CbtA is a cytoskeleton-binding toxin from Escherichia coli. The site considered here spans helices and adjoining loops, where hydrophobic side chains lie among charged ones. The binder is an antibody Fv.

Target sequence: MKTLPVLPGQAASSRPSPVEIWQILLSRLLDQHYGLTLNDTPFADERVIEQHIEAGISLCDAVNFLVEKYALVRTDQPGFSACTRSQLINSIDILRARRATGLMTRDNYRTVNNITLGKYPEAK

Starting design: VH: QVQLVQSGAEVKKPGASVKVSCKASGYTFTRYFINWMRQAPGQGLEWMGWIPTGGRKPTYADKFQGRVTFTLDTSISTAYMELSRLRSDDTAVYYCARGRKRIWLDLLEYWGQGTLVTVSS VL: DVVMTQSPLSLPVTLGQPASISCRSSQSLEFLGGILHLHWYLQKPGQSPQLLIYLASLRFSGVPDRFSGSGSGTDFTLKISRVEAEDVGVYYCMQDLQLPLTFGQGTKLEIK

Here is the predicted structure of the unmutated complex.
């Protein structure tokens, strides 16, 4: 729903909310590294995402909890074996996901960085 | 419509084994884990473990390690739980259950109707 | 193993009156200080358990808003604001922070 009209010559945009940033990045990370969709996980429920953000949980920690609890195996590396390779994601995976989704611009860099690190994001 | 239908009641003697089946329908069987629980008469619920339906190893609660085996027949969308060396305190209703999401295996939304296993001499 | 302790174990209630069920865990159920891995199930007479509340406070789809959950750390509460005849059964808390999954002993809710 649009709350304000778009003025002539002005791009129709708003900065994505913290929940939307989590949805975008989780969708990318889950698909890229585990062959999963957001809907396959508890993060399909926005209330679950909201709880994690409010708790100050980093995006990396949120994904890795699922990886460890459910023994998820990465699909983007040779030899899908928990015995020989870490199945966890790391800060490099987060940065790559941010690049792939347009969340590494001058306009959004600091905000997205804070949200992914579990820092208290600015409301609105 | 997700449905889990279990095999019928069994009566066994101590020392025997029992194998309970759980036939799934209404979803892609190989995408979700199956959990197993039991409930002794007048008692609470006890988790026995889970089995991934996509070929990974089962997880068993320590209490049942060495006595319980989870298996699958994916061609008929059926999970099995076999409990060996039965004792009288294994008398219980045994349940299979599926989690809400592929990767929320233990938030148990769909349950079978239960299978009573009675162990008596 | 995480031990889950419910009280009361038997809860007779007059229709239309509130009910409150307590669940205590032997260890904190908080993931990283915020996410509460505690769930509530209801097993009606002759039925399999059904999910009511997940992550301490989130109502499952189709669950009436007279059911609410709260808590923190090791202490959790399920409340029913006005008990109806259909609410009869055994209520279980369950934790899924650690394996094995563990349930409380159950609270049998009955109408007086």
């Amino acid at each position: 729903m649009k709350t304000l009209p778009v003025l002539p010559g002005q791009a129709a945009s708003s900065r994505p909310s913290p929940v939307e940033i989590w949805q975008i990045l989780l969708s990318r990370l889950l698909d890229q590294h585990y062959g999963l969709t957001l809907n396959d996980t508890p993060f399909a429920d926005e209330r679950v995402i909201e709880q994690h953000i409010e708790a100050g949980i980093s995006l990396c920690d949120a994904v890795n909890f699922l990886v460890e609890k459910y023994a998820l195996v990465r699909t983007d590396q040779p030899g899908f074996s928990a015995c020989t390779r870490s199945q966890l994601i790391n800060s490099i995976d987060i940065l790559r996901a941010r690049r792939a989704t347009g969340l590494m611009t001058r306009d959004n860099y600091r905000t997205v960085n804070n949200i992914t690190l579990g820092k208290y994001p600015e409301a609105k | 419509q997700v449905q889990l239908v279990q095999s019928g009641a069994e009566v066994k003697k101590p020392g025997a084994s029992v194998k309970v089946s759980c036939k799934a329908s209404g979803y892609t069987f190989t995408r979700y884990f199956i959990n197993w629980m039991r409930q002794a008469p007048g008692q609470g619920l006890e988790w026995m473990g889970w089995i991934p339906t996509g070929g990974r190893k089962p997880t068993y609660a320590d209490k049942f390690q060495g006595r319980v085996t989870f298996t699958l027949d994916t061609s008929i969308s059926t999970a099995y739980m076999e409990l060996s060396r039965l004792r009288s305190d294994d008398t219980a209703v045994y349940y299979c259950a599926r989690g809400r999401k592929r990767i929320w295996l233990d938030l148990l939304e769909y349950w079978g109707q239960g299978t009573l296993v009675t162990v008596s001499s | 193993d995480v031990v889950m302790t419910q009280s009361p174990l038997s809860l007779p209630v007059t229709l239309g009156q509130p009910a409150s069920i307590s669940c205590r865990s032997s260890q904190s159920l908080e993931f990283l200080g915020g996410i509460l891995h505690l769930h509530w199930y209801l097993q009606k007479p002759g039925q399999s358990p059904q999910l009511l509340i997940y992550l301490a406070s989130l109502r499952f789809s189709g669950v009436p808003d007279r059911f609410s959950g709260s808590g923190s750390g090791t202490d959790f509460t399920l409340k029913i604001s006005r008990v109806e005849a259909e609410d009869v059964g055994v209520y279980y808390c369950m934790q899924d922070l650690q394996l094995p999954l563990t349930f409380g002993q159950g609270t049998k809710l009955e109408i007086k």

Numbering is sequential along each chain. Binder residues are marked heavy or light, and all others belong to the target. Initially, heavy CDR-H3 meets the target around D40, P42 and Y70, while the light chain covers V48, Q51, I57 and F65. Both chains reach K69. All structures and outcomes below are computed predictions, plausible but untested by experiment.

## Step 1: Heavy 101

For K to A at heavy position 101, the computed result is essentially unaltered binding. Alanine gives up the hydrogen bonds to N39 but still rests against D40 and T41, suggesting that those bonds add little. The starting design remains the current lead.

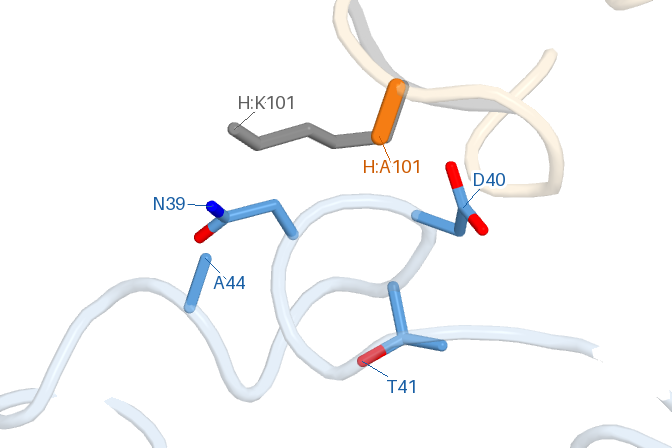
K to A at heavy position 101, with the old side chain gray, the new one orange, and target N39, D40, T41 and A44 blue. These views use one predicted model apiece and draw its polar contacts as dashes; the description keeps to bonds found in a majority of the models.

## Step 2: Heavy 56, 101 and 104

Given R to G at heavy position 56, K to A at heavy 101 and W to S at heavy 104, the variant is expected to fall short of the current lead. Hydrogen bonds to A71 and N39 disappear. Serine still touches P42 and adds backbone hydrogen bonds, but these may not compensate for losing tryptophan's broad ring.

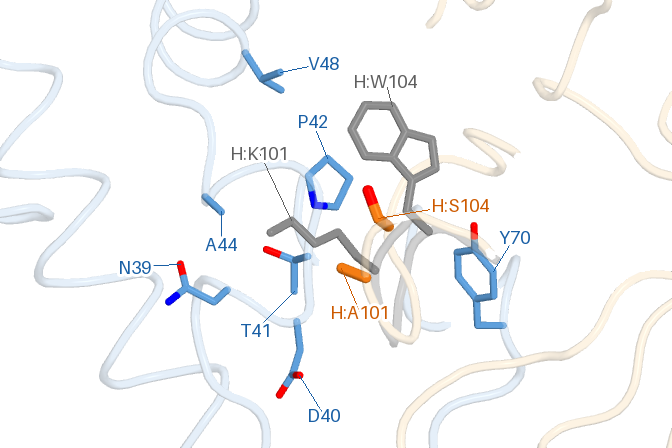
K to A at heavy 101 and W to S at heavy 104, with N39, D40, P42 and Y70.

## Step 3: Heavy 101 and 104, light 37

Introducing K to A at heavy position 101, W to S at heavy 104 and H to Y at light 37 is predicted to lower binding. Tyrosine gains a hydrogen bond to H52, but serine leaves P42 and heavy D106 loses its salt bridge to K69. The serine, shared with step 2, is a plausible but unproven cause.

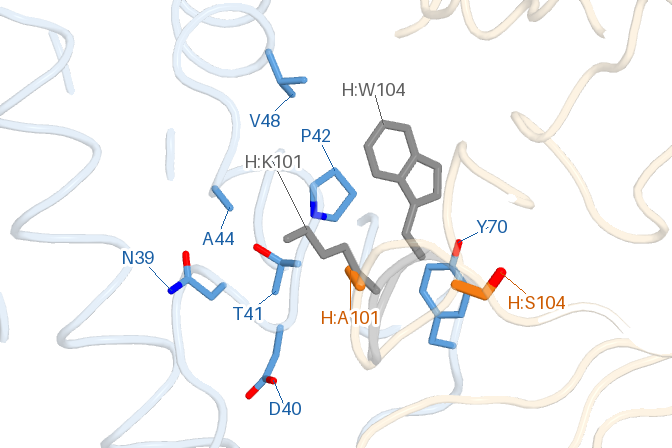
K to A at heavy 101 and W to S at heavy 104, beside D40, T41, P42 and Y70.

## Step 4: Heavy 102

Put simply, R to L at heavy position 102 makes the modelled binder stick less tightly. Leucine preserves the packing and backbone hydrogen bond with D40 but, being neutral, cannot form the salt bridge. That charge pair probably anchors the loop, since neighbouring residues also lose contacts.

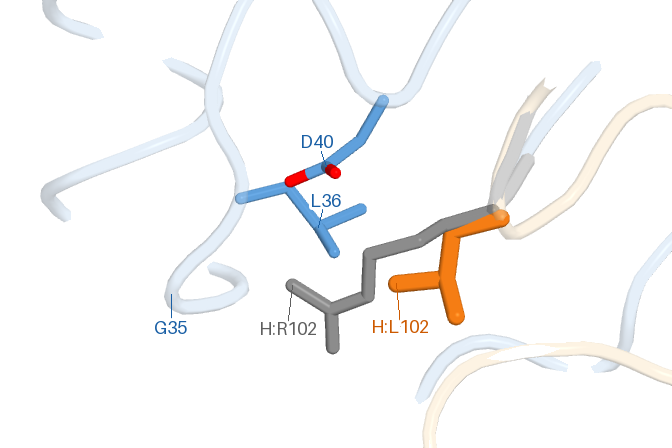
R to L at heavy 102, with G35, L36 and D40.

## Step 5: Heavy 104

If W to I is introduced at heavy position 104, the binder is predicted to bind worse. Isoleucine touches both P42 and T41, yet heavy W50 parts from Y70. The larger tryptophan may help seat the surrounding loops.

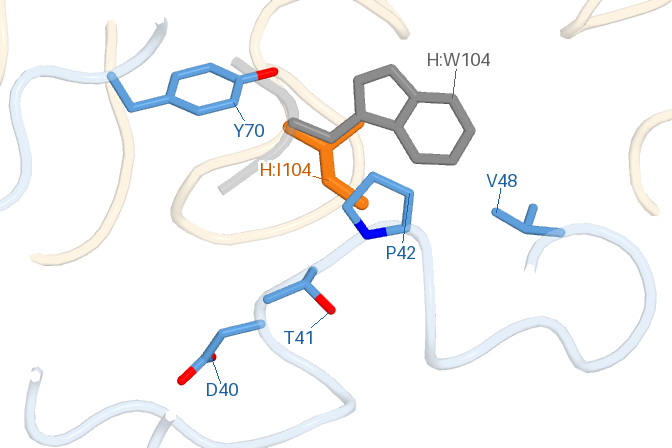
W to I at heavy 104, with T41, P42 and Y70.

## Step 6: Heavy 31, light 57

Modelling suggests that, with R to N at heavy position 31 and S to H at light 57, the binder loses affinity. Asparagine drops a glancing contact with D40, while histidine, like serine, only grazes Q51. Heavy W50 again leaves Y70, but these peripheral changes offer no clear explanation.

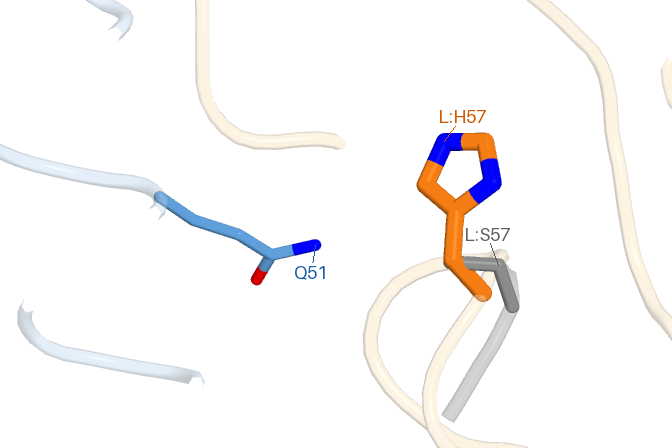
S to H at light 57, beside Q51.

## Step 7: Heavy 104, light 31 and 34

For W to V at heavy position 104, F to V at light 31 and G to F at light 34, the computed result is much weaker binding. No reliable complex emerges, so explanations are tentative. The mutations strip aromatic rings from contacts with P42, I57 and F65, and add bulk near A55.

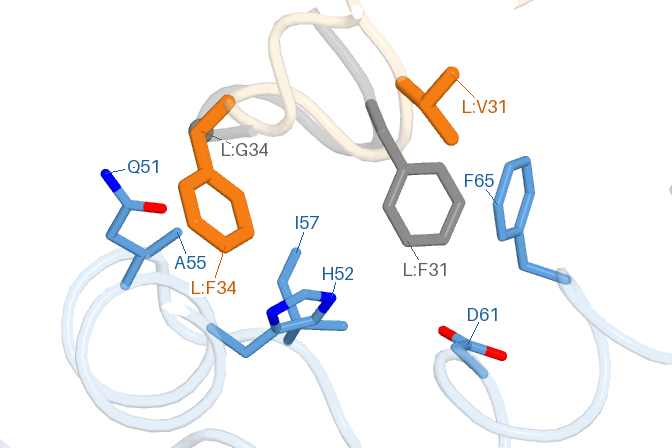
G to F at light 34 and F to V at light 31, with A55, I57 and F65.

## Step 8: Heavy 104, light 37

Given W to F at heavy position 104 and H to Q at light 37, the variant is expected to fall far short of the current lead. The original rings lie against P42 and F65, respectively. Their particular shapes may matter, although the variant's placement is too uncertain to tell.

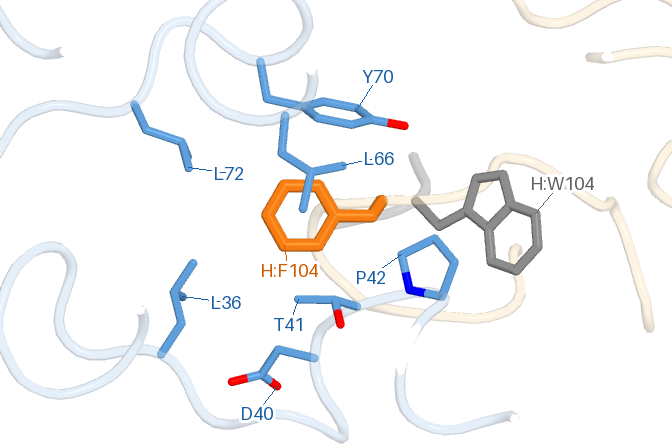
W to F at heavy 104, with T41, P42 and Y70.

## Step 9: Heavy 50, 103 and 106

Introducing W to S at heavy position 50, I to W at heavy 103 and D to Y at heavy 106 is predicted to lower binding sharply. All three original residues touch Y70, and the new contacts cannot be established. Tryptophan may overfill the hydrophobic pocket around heavy 103, while tyrosine lacks the charge to pair with K69.

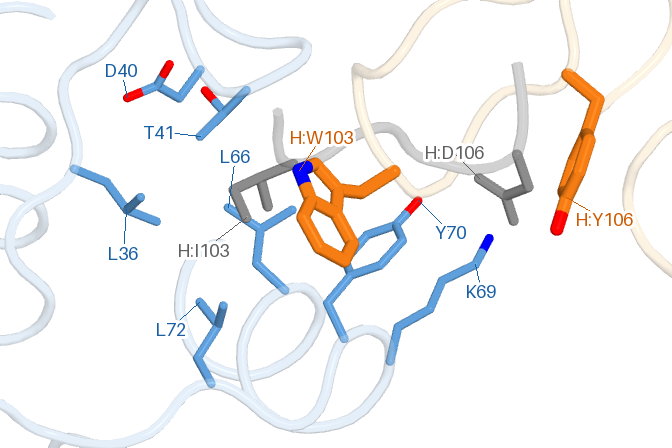
I to W at heavy 103 and D to Y at heavy 106, with L36, L66, K69 and Y70.

## Step 10: Heavy 31 and 105, light 96

Together, R to Y at heavy position 31, L to I at heavy 105 and D to Q at light 96 make the modelled binder stick far less tightly. No dependable structure results. Neutral glutamine cannot keep the salt bridge to K69, and isoleucine may fit differently against Y70, but their effects are not separable.

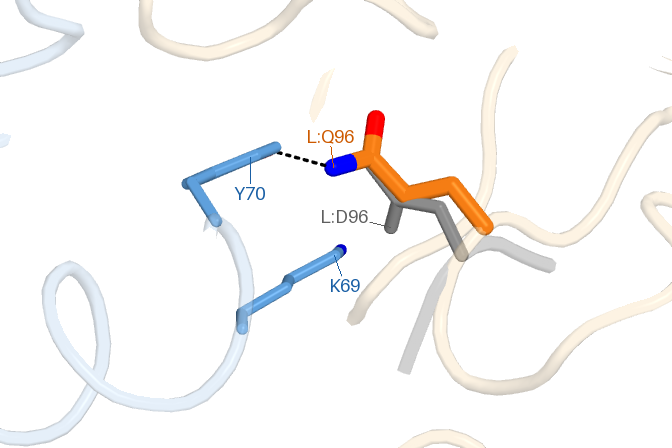
D to Q at light 96, with K69 and Y70.

## Step 11: Heavy 56

If R to V is introduced at heavy position 56, the binder is predicted to bind about equally well. Valine loses the hydrogen bond to the A71 backbone and makes no lasting contact, so this CDR-H2 bond appears dispensable. The starting design is still the current lead.

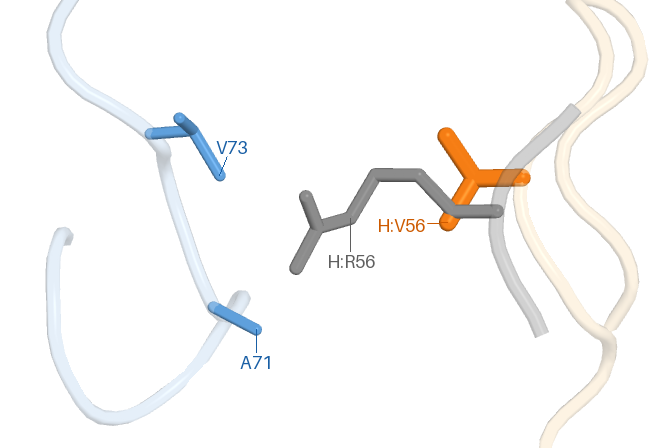
R to V at heavy 56, with A71 and V73.

## Step 12: Heavy 103

Modelling suggests that, with I to V at heavy position 103, the binder gains a little affinity. Valine keeps the packing against L36, T41, L66, Y70 and L72, and the backbone hydrogen bond to D40. The unchanged contacts do not explain the gain, though a smaller branched side chain may fit more comfortably. This variant becomes the current lead.

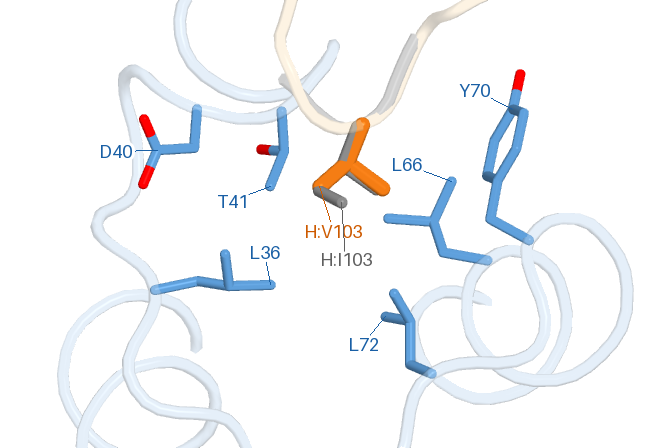
I to V at heavy 103, among L36, T41, L66, Y70 and L72.

## Step 13: Heavy 101, light 58

For K to Y at heavy position 101 and L to E at light 58, the computed result is much weaker binding. The binding arrangement becomes uncertain. Glutamate puts a charge where leucine lies against R47, V48 and Q51, which may cost hydrophobic packing. Heavy 101 tolerates alanine, but perhaps not a bulky ring.

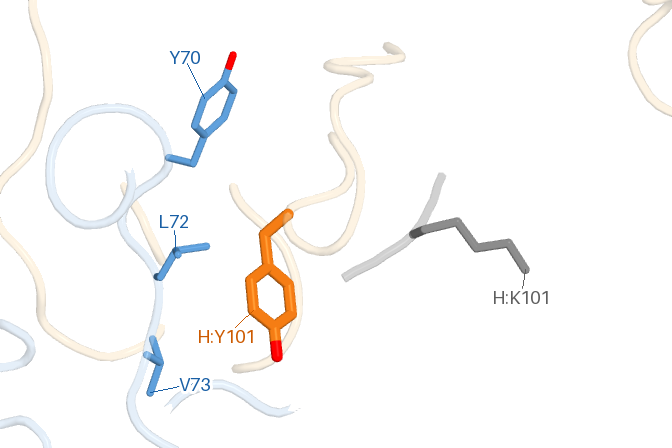
K to Y at heavy 101, with the earlier binder overlaid on the new pose beside Y70, L72 and V73.

## Step 14: Heavy 100, light 32 and 35

Given R to P at heavy position 100, L to K at light 32 and I to V at light 35, the variant is expected to trail the current lead. Lysine adds a salt bridge to D61, and valine keeps isoleucine's contacts. However, heavy K101 loses its hold on N39 and D40, possibly because the adjacent proline distorts CDR-H3.

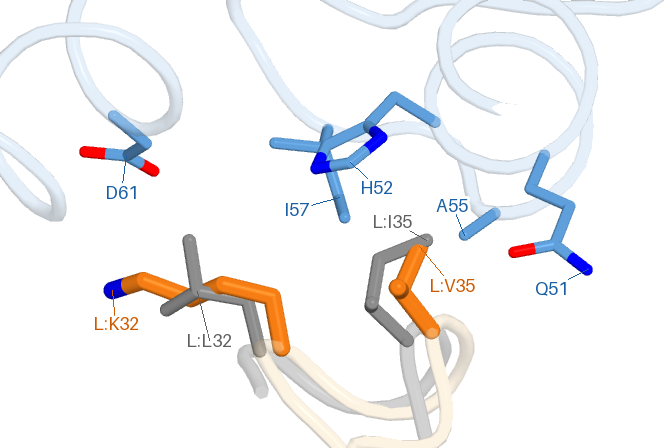
I to V at light 35 and L to K at light 32, with Q51, H52, I57 and D61.

## Step 15: Heavy 102, light 37 and 55

Introducing R to Y at heavy position 102, H to Q at light 37 and L to T at light 55 is predicted to reduce binding greatly. The original residues meet D40, F65 and V48, respectively, and their replacements cannot be placed reliably. Losing the charge opposite D40 probably contributes, as in step 4.

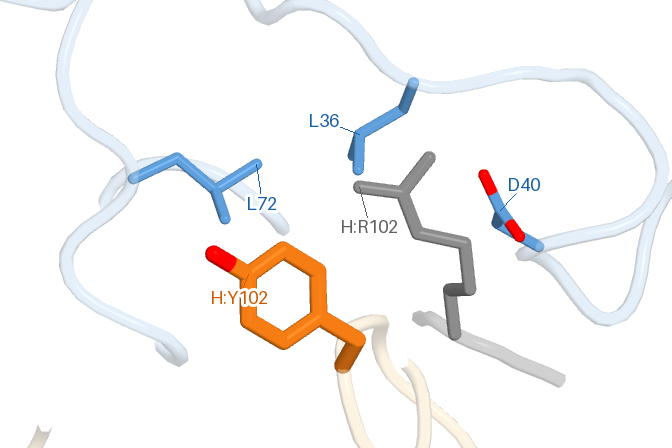
R to Y at heavy 102, with the earlier binder overlaid on the new pose beside L36, D40 and L72.

## Step 16: Light 32, 33 and 35

Together, L to N at light position 32, G to K at light 33 and I to V at light 35 make the modelled binder stick more tightly. Asparagine keeps I57 but releases D61, lysine brushes A55, and valine retains Q51, H52 and I57. Nearby, light F31 now also reaches H52 and A62, suggesting that CDR-L1 settles better as a whole. All three mutations join the current lead.

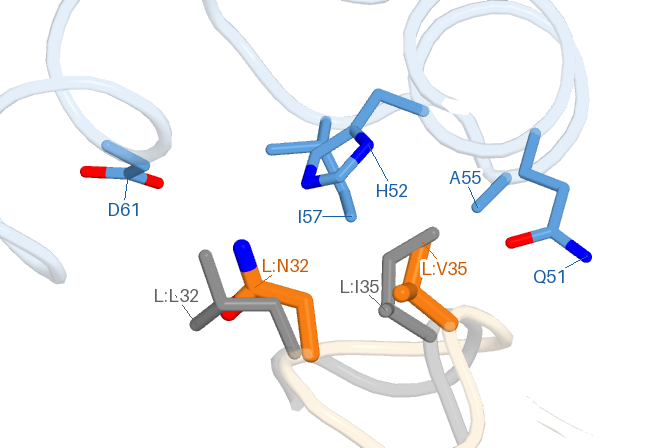
I to V at light 35 and L to N at light 32, with Q51, H52, I57 and D61.

## Step 17: Light 32, 34 and 35

If N to W at light position 32, G to A at light 34 and V to M at light 35 are combined, the binder is predicted to bind far worse. Each replacement is larger, so the loop may become crowded against H52, A55 and I57. No trustworthy structure is available to confirm this.

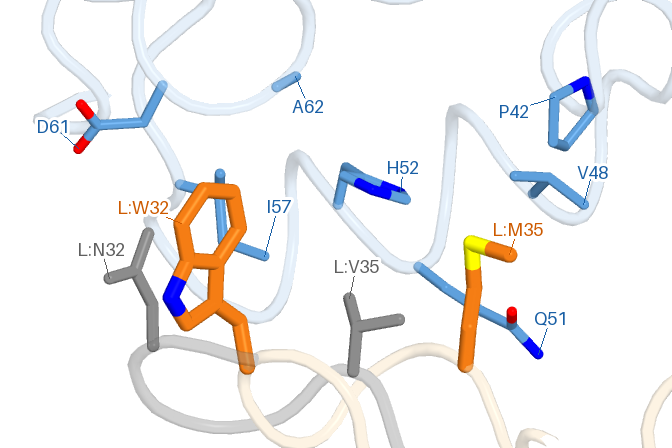
V to M at light 35 and N to W at light 32, with Q51, H52, I57 and D61.

## Step 18: Heavy 105, light 31

Modelling suggests that, with L to W at heavy position 105 and F to G at light 31, the binder loses much of its affinity. Glycine removes the ring spanning H52, I57, A62 and F65, while tryptophan may crowd Y70. With the complex poorly defined, either or both could be responsible.

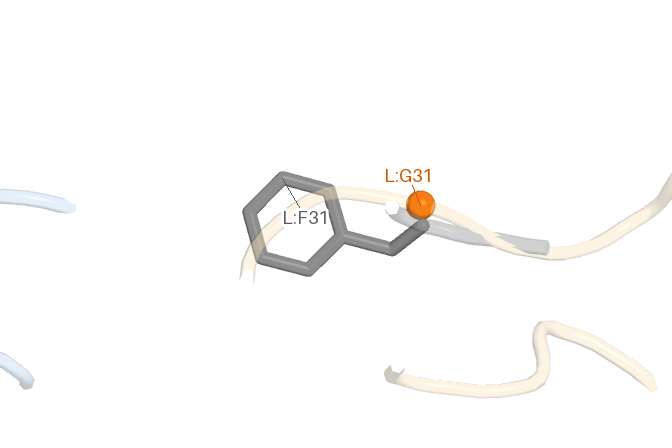
F to G at light 31, with the earlier binder overlaid on the new pose.

## Step 19: Heavy 105, light 37

For L to P at heavy position 105 and H to Y at light 37, the computed result is tighter binding. The positions keep their respective partners, Y70 and F65. Elsewhere, heavy R102 gains contact with L36, and light D96 loses its salt bridge to K69. Proline may stiffen CDR-H3 in a suitable shape, and tyrosine may cover F65 better. Neither is tested alone, and the same tyrosine appears in the poorer variant of step 3. Both are kept.

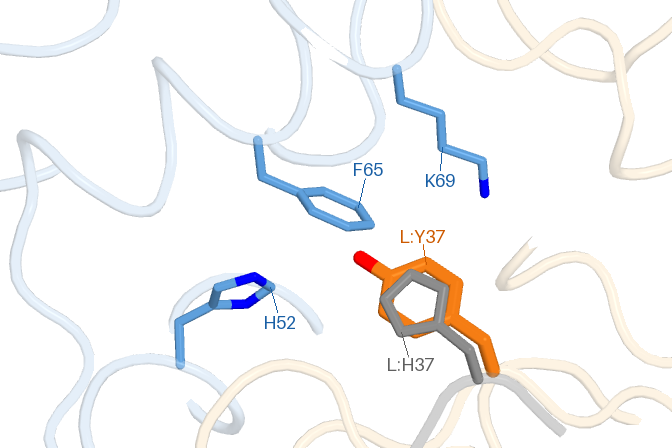
H to Y at light 37, with H52, F65 and K69.

## What the target wants

The step 19 variant is the best overall and is predicted to bind far better than the starting design. It carries heavy V103 and P105 with light N32, K33, V35 and Y37.

Final design: VH: QVQLVQSGAEVKKPGASVKVSCKASGYTFTRYFINWMRQAPGQGLEWMGWIPTGGRKPTYADKFQGRVTFTLDTSISTAYMELSRLRSDDTAVYYCARGRKRVWPDLLEYWGQGTLVTVSS VL: DVVMTQSPLSLPVTLGQPASISCRSSQSLEFNKGVLYLHWYLQKPGQSPQLLIYLASLRFSGVPDRFSGSGSGTDFTLKISRVEAEDVGVYYCMQDLQLPLTFGQGTKLEIK

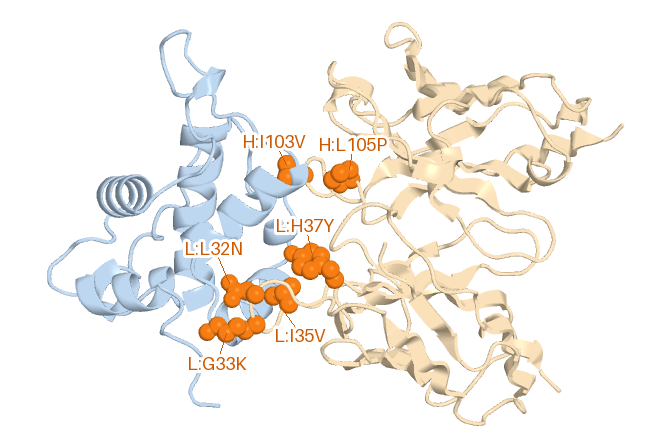
The final complex, with the target pale blue, the binder pale orange and side chains differing from the start as orange spheres.

In the heavy chain, the predictions favor a compact, branched hydrophobic residue at 103, nestled among target L36, L66, Y70 and L72. Around it, they favor arginine at heavy 102 to pair with D40 and tryptophan at heavy 104 over P42. The best design also sets heavy P105 against Y70 and keeps the acidic heavy D106 opposite K69. The hydrogen bonds from heavy 56 and 101 each appear optional.

In the light chain, the favored combination places aromatic rings at 31 and 37 against F65, modest side chains at 32 and 35 against I57, and leucines at 55 and 58 along the helix bearing V48 and Q51. These preferences are less certain because they rest on combined mutations.

The predictions argue against neutralizing heavy 102 or shrinking heavy 104 and, more tentatively, against enlarging heavy 103, crowding light 32, 34 and 35, or removing the ring at light 31. Overall, they favor loops that fit the surface, and an added hydrogen bond or salt bridge does not ensure a better design.